# Shaping a minibinder against a plant SKP1-like protein

A phenylalanine sits in a loop between helices of the SKP1-like protein from Pentapetalae, with charged residues close on either side. It belongs to a largely helical surface that mixes oily and polar side chains, and that surface is the target for a 72-residue minibinder.

Target sequence: MAKTVNLKSSDGHIFTVEEAVALKCHTIKNVVEDTGDDEVLLPKVNGKTLAKVMEYCEKHVKEPSGLDQKEVDEMKKWDMEFVDVDQAVLYDMLMAANYLSIAGLIELICMKAADMIRGKSPEQIREIFKIENDFTKEEEAKIRGENAWAFE

Starting binder: MKEEEEERLRSLVRVFSSDLPGISEPVVSAFVRAFAAQMPDTSEEDLEYLVLIMIQLLRRIQQHSQENEREQ

Predicted structure:
Amino acid sequence: MAKTVNLKSSDGHIFTVEEAVALKCHTIKNVVEDTGDDEVLLPKVNGKTLAKVMEYCEKHVKEPSGLDQKEVDEMKKWDMEFVDVDQAVLYDMLMAANYLSIAGLIELICMKAADMIRGKSPEQIREIFKIENDFTKEEEAKIRGENAWAFE
Amino acid sequence: MKEEEEERLRSLVRVFSSDLPGISEPVVSAFVRAFAAQMPDTSEEDLEYLVLIMIQLLRRIQQHSQENEREQ
Repeated sequence: MAKTVNLKSSDGHIFTVEEAVALKCHTIKNVVEDTGDDEVLLPKVNGKTLAKVMEYCEKHVKEPSGLDQKEVDEMKKWDMEFVDVDQAVLYDMLMAANYLSIAGLIELICMKAADMIRGKSPEQIREIFKIENDFTKEEEAKIRGENAWAFE
Repeated sequence: MKEEEEERLRSLVRVFSSDLPGISEPVVSAFVRAFAAQMPDTSEEDLEYLVLIMIQLLRRIQQHSQENEREQ
């Protein structure tokens, strides 16, 4: 009988998942090992984001070494579709993956962001990520001055 | 040459990590390296753009995370 763990999100949602799935999150693994509790409070992840992150963990519970080539290819396709989401969702997942220490998800999200900037100008990148250029001229000069000496 | 580029990337990671306490160094490193790979002919001007864009992006991500915490 598979052991389960209850994950409680910051907004109070309870997710019951198999322990093997929960342990994909190094942060959860540490809590379970330290306390022995079957409930883990996750104060920095809301329920909507936690559901998405647990979906990733369930898909990746099986170690890659146990997958044949067809399964590897299908996993890569699943991953690309998984991160084909609105940027707000992508940012939430990144912060959650960081908090939960899910290295594979961090790498996947960073690869998605890098792919989105390929061949783009700075102005286009700001539009893609909905970034305002909110630096004043003084702030830009300070940032450039602080880094310029390192690259001379 | 590769060693000089690696040291520049480590410098950028240190600068960003110290200014963005809500984002761990592994995330900052992943962003810096992924963005640098998209600019293979790294000129001084391109590095300045990379630094500015990455600071703005990481600030946006932190602001988004903080907004979600307050809406709870």

Every structure and outcome here is a model's prediction, plausible but untested by experiment. Each step mutates the binder and compares it with the parent sequence, the best design so far. Only a winner replaces the parent.

## Step 1: Glu44Pro

Glu44 lies in the binder's third helix. The model cannot place the starting design reliably, so it has no contacts to go by.

The mutant is far more likely to bind, by the model, and becomes the parent sequence. Pro44 only grazes the target's Phe151, so the gain may come from proline stiffening the backbone near the start of the helix.

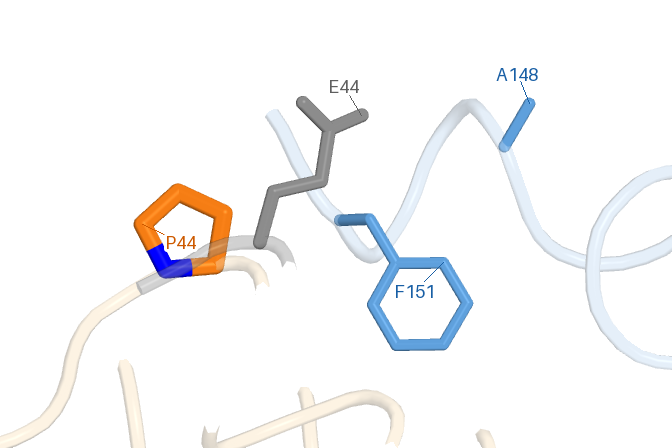
Glu44Pro near the target's Ala148 and Phe151, with the old side chain gray, the new one orange and target residues blue. Only one of the repeated predictions is pictured each time, with dashes for its possible hydrogen bonds; the text follows the consensus of the predictions, so the two can differ.

## Step 2: Leu52Phe

Leu52, in the third helix, rests against the target's Phe135 and Ile143.

The mutation is expected to hurt. The ring keeps those partners and also reaches Glu140 and Arg144, so the contacts offer no clear explanation.

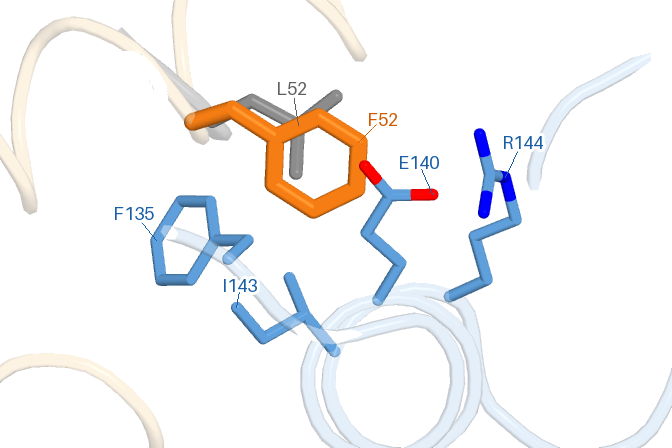
Leu52Phe with the target's Phe135, Glu140, Ile143 and Arg144.

## Step 3: Met39Trp and Ile61Lys

Met39, in a loop, brushes the target's Ile117. Ile61, in the third helix, nestles against the target's Tyr91, Leu94 and Met95.

The pair comes out far behind in the prediction, with no dependable placement. Burying lysine's charge in an oily patch is a plausible cause, though the bulky tryptophan may contribute.

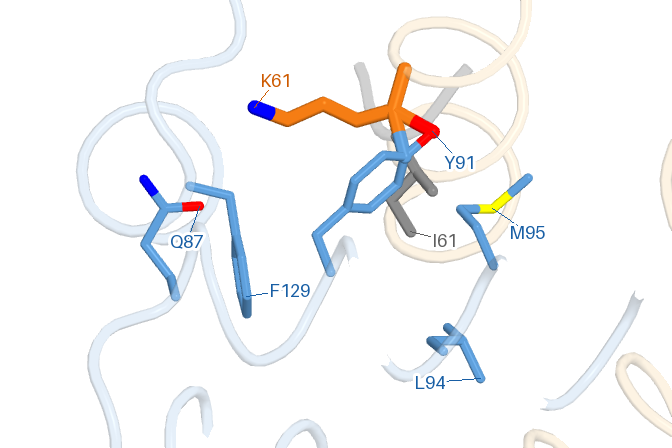
Ile61Lys with the target's Tyr91, Leu94 and Met95.

## Step 4: Val27Thr

Val27, in the second helix, touches the target's Leu94 and Asn98.

The prediction hardly moves, and the parent stays. Threonine hydrogen-bonds to Asn98 and meets Ile106 but leaves Leu94, perhaps an even trade of oily contact for polar.

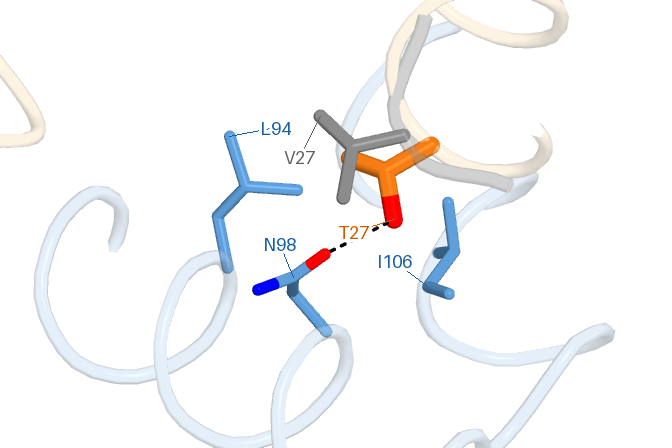
Val27Thr with the target's Leu94, Asn98 and Ile106.

## Step 5: Glu48Ser and Ile55Val

In the third helix, Glu48 forms a salt bridge with the target's Arg144 and touches Phe151, while Ile55 leans on Phe135.

This design is less likely to bind, by the model. Val55 still reaches Phe135, but Ser48 cannot pair charges with Arg144, which may account for the drop.

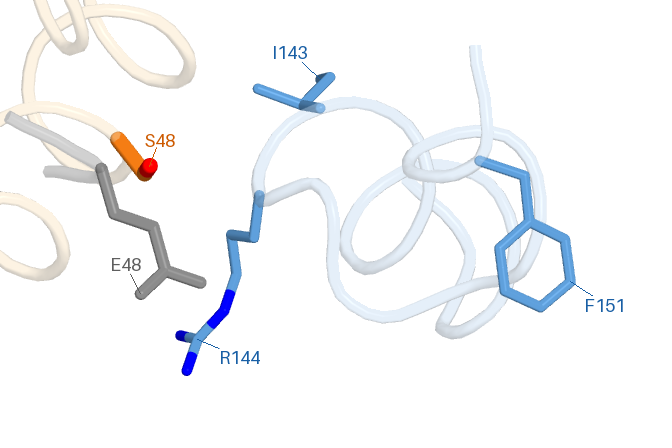
Glu48Ser with the target's Ile143, Arg144 and Phe151.

## Step 6: Asp19Arg

Asp19 sits in a binder loop and has no lasting contact with the target.

Arginine comes out behind in the prediction. It gains a salt bridge to the target's Glu146 and touches Ile143, but the binder's Phe16 loses Ile143 and its Arg33 loses a salt bridge to Glu107. The new contacts seem to cost established ones.

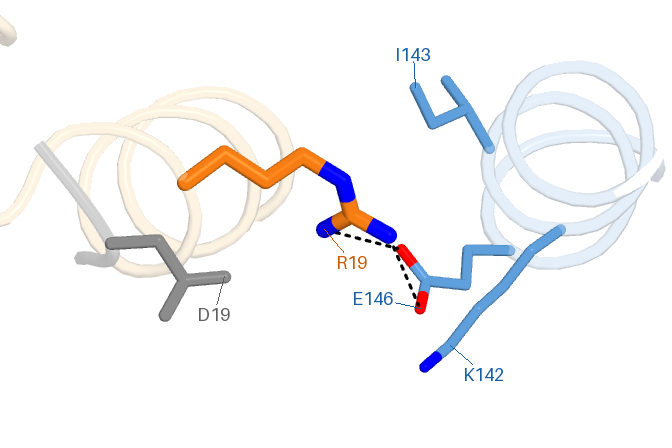
Asp19Arg with the target's Lys142, Ile143 and Glu146.

## Step 7: Phe35Glu and Glu48Gln

Phe35, in the second helix, covers the target's Ala113, Ala114 and Ile117. Glu48 pairs with the target's Arg144.

Together the mutations are expected to hurt badly, and the model finds no convincing complex. One puts a charge on a hydrophobic patch and the other removes a salt bridge, so either could be responsible.

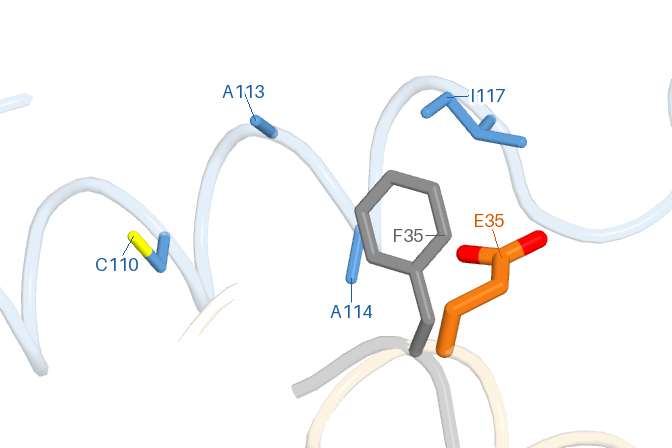
Phe35Glu with the target's Cys110, Ala113, Ala114 and Ile117.

## Step 8: Gln38Arg and His64Thr

Gln38, in the second helix, touches the target's Ala114 and hydrogen-bonds to Arg118. His64, in the third, lies against Tyr91 and hydrogen-bonds to Asp92 and the backbone of Ala88.

By the model, binding becomes far less likely, and the binder has no settled position. Threonine is probably too short to replace histidine's bonds, although the arginine's share is not isolated.

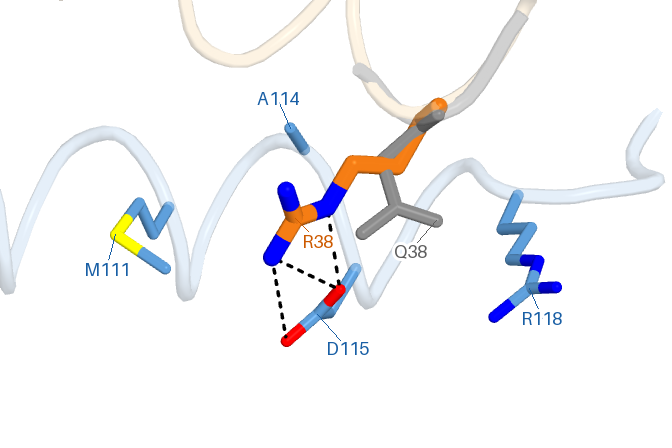
Gln38Arg with the target's Met111, Ala114, Asp115 and Arg118.

## Step 9: Pro26Gln, Phe31Leu and Glu48Asp

In the second helix, Pro26 skims the target's Ile106, and Phe31 contacts Leu94 and Cys110. Glu48 holds its salt bridge to the target's Arg144.

The trio comes out ahead in the prediction and becomes the parent sequence. Gln26 settles against Ile106, and Leu31 retains only Cys110. Asp48 keeps the salt bridge and adds a hydrogen bond to Asn147. Closer packing or that bond could help, but no single mutation can take the credit.

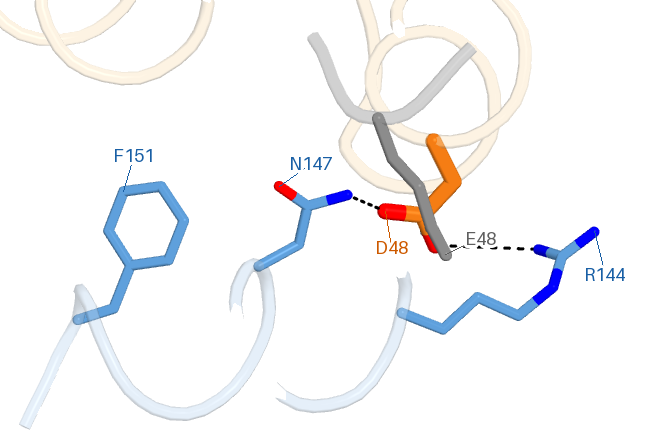
Glu48Asp with the target's Arg144, Asn147 and Phe151.

## Step 10: Ile61Phe

Ile61 fills the patch formed by the target's Tyr91, Leu94 and Met95.

Phenylalanine falls far behind in the prediction. It misses Met95, while the binder's Leu57 loses Tyr91 and its Asp48 loses the Arg144 salt bridge. The ring is hydrophobic but probably the wrong shape, disturbing how the whole helix sits.

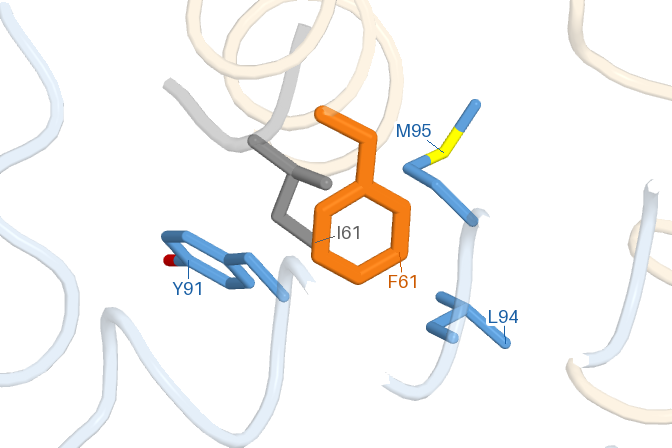
Ile61Phe with the target's Tyr91, Leu94 and Met95.

## Step 11: Ile23Trp and Arg33Asn

Ile23, in a loop, lightly touches the target's Met95 and Asn98. Arg33, in the second helix, forms a salt bridge with the target's Glu107.

The combination is expected to hurt. Trp23 spreads across Leu94, Met95 and Asn98, but Asn33 makes no lasting contact. The added packing may not repay the lost charge pair, or the tryptophan may itself fit poorly.

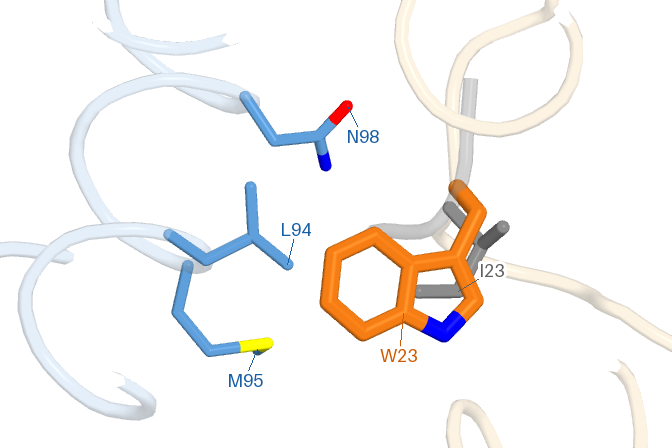
Ile23Trp with the target's Leu94, Met95 and Asn98.

## Step 12: Gln56Thr and Asn68Leu

Both positions lie in the third helix. Gln56 hydrogen-bonds to the target's Arg126 and Asn133 while touching Ile131 and Phe135, and Asn68 hydrogen-bonds to Asp92.

The model makes this design less likely to bind. Thr56 keeps the hydrophobic contacts and Leu68 just reaches Asp92, but the hydrogen bonds vanish at both positions, a likely source of the setback.

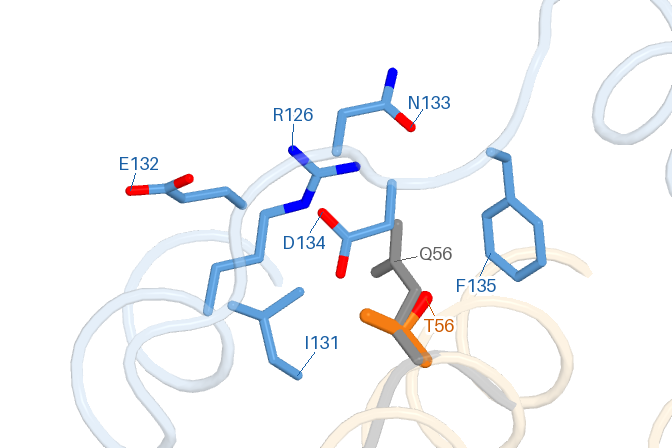
Gln56Thr with the target's Arg126, Ile131, Asn133 and Phe135.

## Step 13: Phe35Leu and Val51Ala

Phe35 lies over the target's Ala113, Ala114 and Ile117, and Val51, in the third helix, touches Ile143.

The design comes out level in the prediction, so the parent stays. Leu35 still covers Ala114 and Ile117, while Ala51 loses touch with the target. New contacts from the binder's Gln38 to Met111 and Asp115 may compensate.

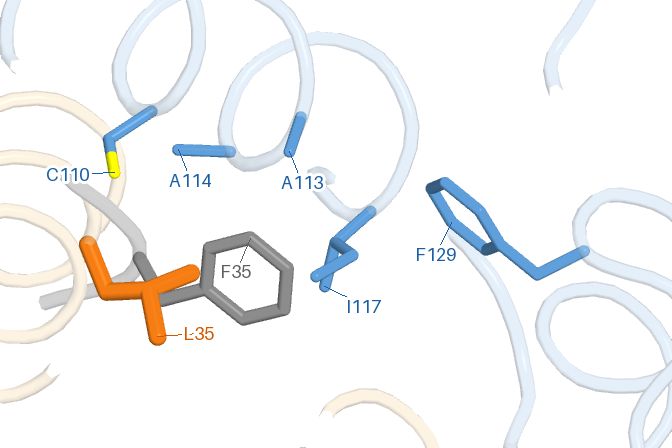
Phe35Leu with the target's Ala113, Ala114 and Ile117.

## Step 14: Glu7Arg, Gly22Ala and Gln56Pro

Glu7, in the first helix, has no steady partner. The backbone of Gly22, in a loop, hydrogen-bonds to the target's Asn98, and Gln56 bonds to Arg126 and Asn133.

These mutations are expected to hurt greatly. Arg7 remains unengaged and Ala22 keeps the backbone bond, but Pro56 loses glutamine's hydrogen bonds. Proline also tends to disrupt the middle of a helix, making it the leading suspect.

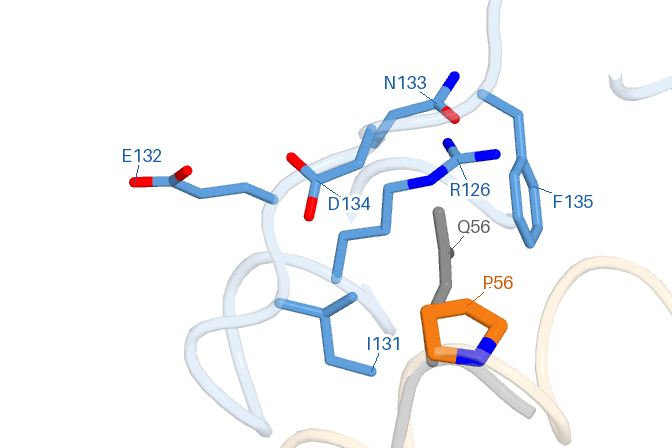
Gln56Pro with the target's Arg126, Ile131, Asn133 and Phe135.

## Step 15: Phe16Tyr, Ala34Met and Gln38Arg

Phe16, in the first helix, meets the target's Lys142, Ile143 and Glu146. In the second helix, Ala34 touches Cys110 and Met111, and Gln38 touches Ala114 and Arg118.

Predicted binding is about unchanged, and the parent is kept. Tyr16 hydrogen-bonds to Glu146, and Met34 extends to Glu107. Arg38 pairs with Asp115 but sits near the like-charged Arg118, so gains and costs may cancel. Its tolerance here points toward His64Thr as the trouble in step 8.

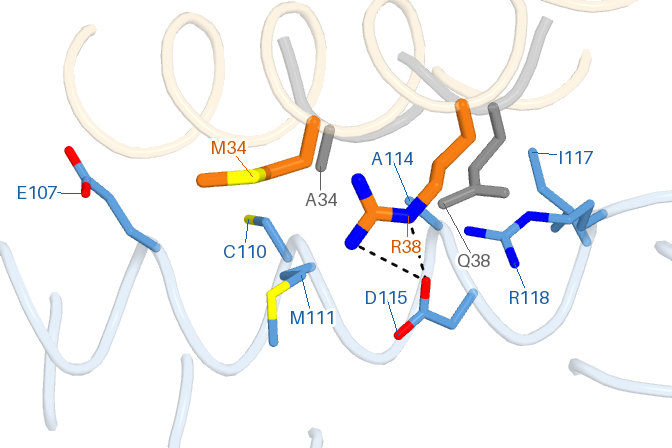
Gln38Arg and Ala34Met with the target's Glu107, Cys110, Met111, Asp115 and Arg118.

## Step 16: Asp19Arg

In the current parent, Asp19 still has no steady partner on the target.

The mutant again comes out behind in the prediction. Arg19 pairs with the target's Glu146, but the binder's Phe16 loses Ile143, Gly22 loses its bond to Asn98, and Arg33 loses Glu107. Reaching Glu146 may pull the loop and its neighbors out of place.

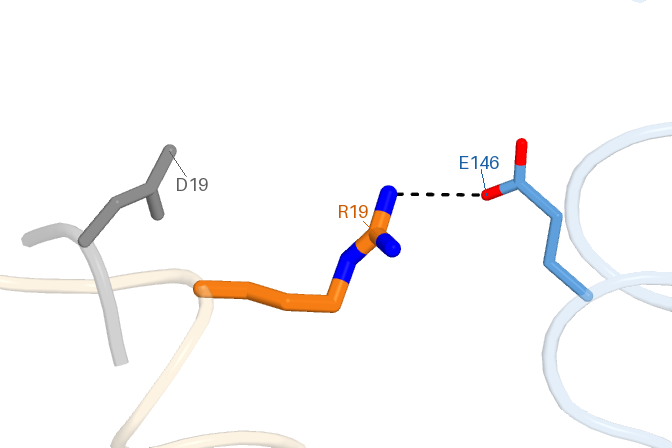
Asp19Arg near the target's Glu146, with the old binder laid onto the new pose.

## Step 17: Gln38Val and Leu52Phe

Gln38 rests against the target's Ala114 and Arg118, and Leu52 against Phe135 and Ile143.

This pair is more likely to bind, by the model, and becomes the parent sequence. Val38 adds hydrophobic contact with Ile117, while Phe52 again reaches Glu140 and Arg144. Leu52Phe alone hurt in step 2, so the gain may come from valine, or from the ring suiting its changed surroundings.

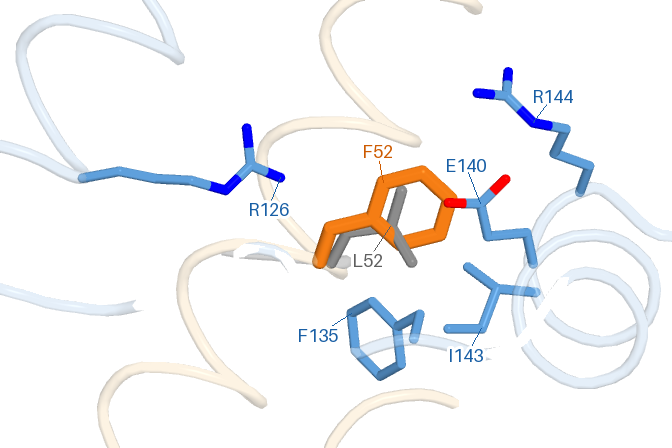
Leu52Phe with the target's Phe135, Glu140, Ile143 and Arg144.

## Step 18: Asp19Arg, Val27Thr and Ser65Tyr

Asp19 lacks a steady partner, and Val27 touches the target's Leu94, Asn98 and Ile106. Ser65, in the third helix, touches Met95.

The prediction puts this design far behind. Arg19 pairs with Glu146, Thr27 bonds to Asn98, and Tyr65 bonds to the backbone of the target's Lys44 and Val45. Yet the binder's Phe16 and Val51 both lose Ile143. Arginine's earlier cost probably recurs, and the large tyrosine may add to it.

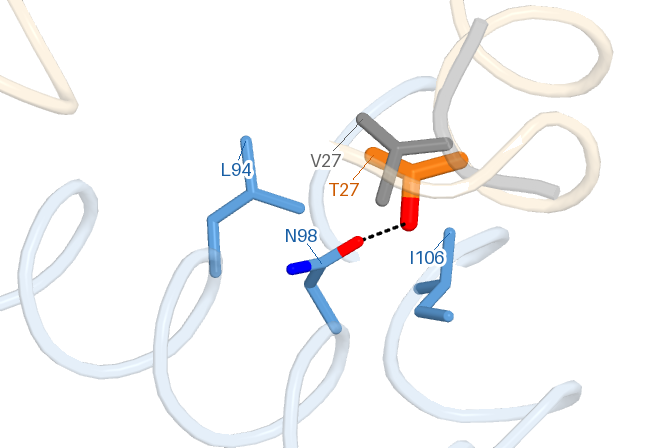
Val27Thr with the target's Leu94, Asn98 and Ile106.

## Step 19: Ala37Gly

Ala37, in the second helix, makes no sustained contact with the target.

The mutation is expected neither to help nor to hurt, and the parent stays. Glycine finds no partner either, consistent with a position outside the interface.

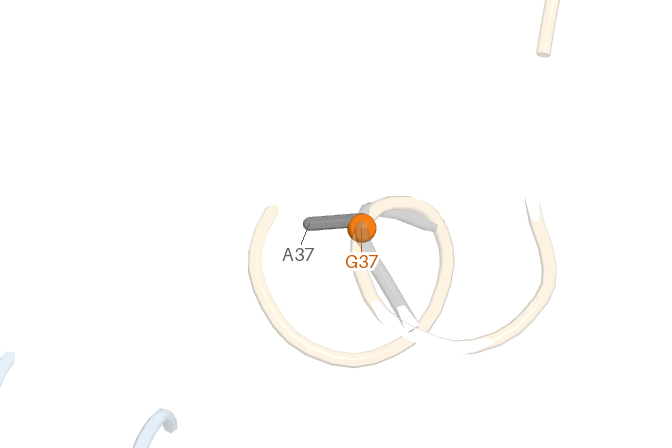
Ala37Gly, with no target residue close enough to draw.

## What the predictions favor

The best design comes from step 17 and carries Pro26Gln, Phe31Leu, Gln38Val, Glu44Pro, Glu48Asp and Leu52Phe. By the model, it has a confident interface and is far more likely to bind than the start.

Final binder: MKEEEEERLRSLVRVFSSDLPGISEQVVSALVRAFAAVMPDTSPEDLDYLVFIMIQLLRRIQQHSQENEREQ

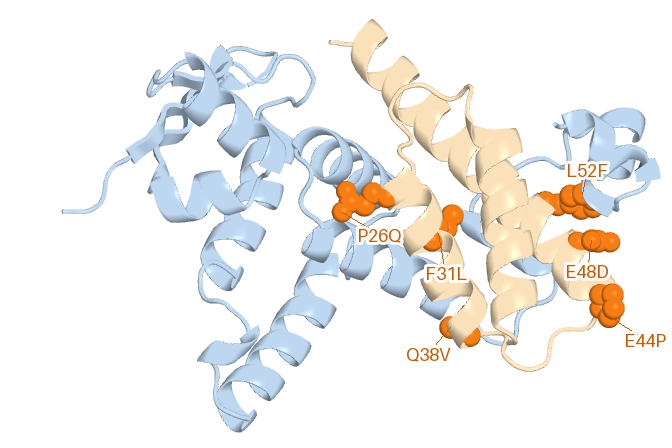
The final complex, with the target pale blue, the binder pale orange and side chains that differ from the start shown as orange spheres.

The predictions favor hydrophobic side chains of fitting shape. On the binder, that means isoleucine at 61 against the target's Tyr91 and Met95, phenylalanine or leucine at 35 and valine at 38 over Ala114 and Ile117, and oily residues at 52 and 55 against Phe135. An aromatic residue at 16 holds the target's Ile143.

Around these, the favored designs keep polar partners: an acid at 48 for the target's Arg144, Gln56 for Arg126 and Asn133, and His64 and Asn68 for Asp92. Proline is favored at 44, near the start of the third helix.

The model argues against charges in the oily patches, a ring at 61, proline at 56, and arginine at 19, whose salt bridge repeatedly comes with lost contacts elsewhere.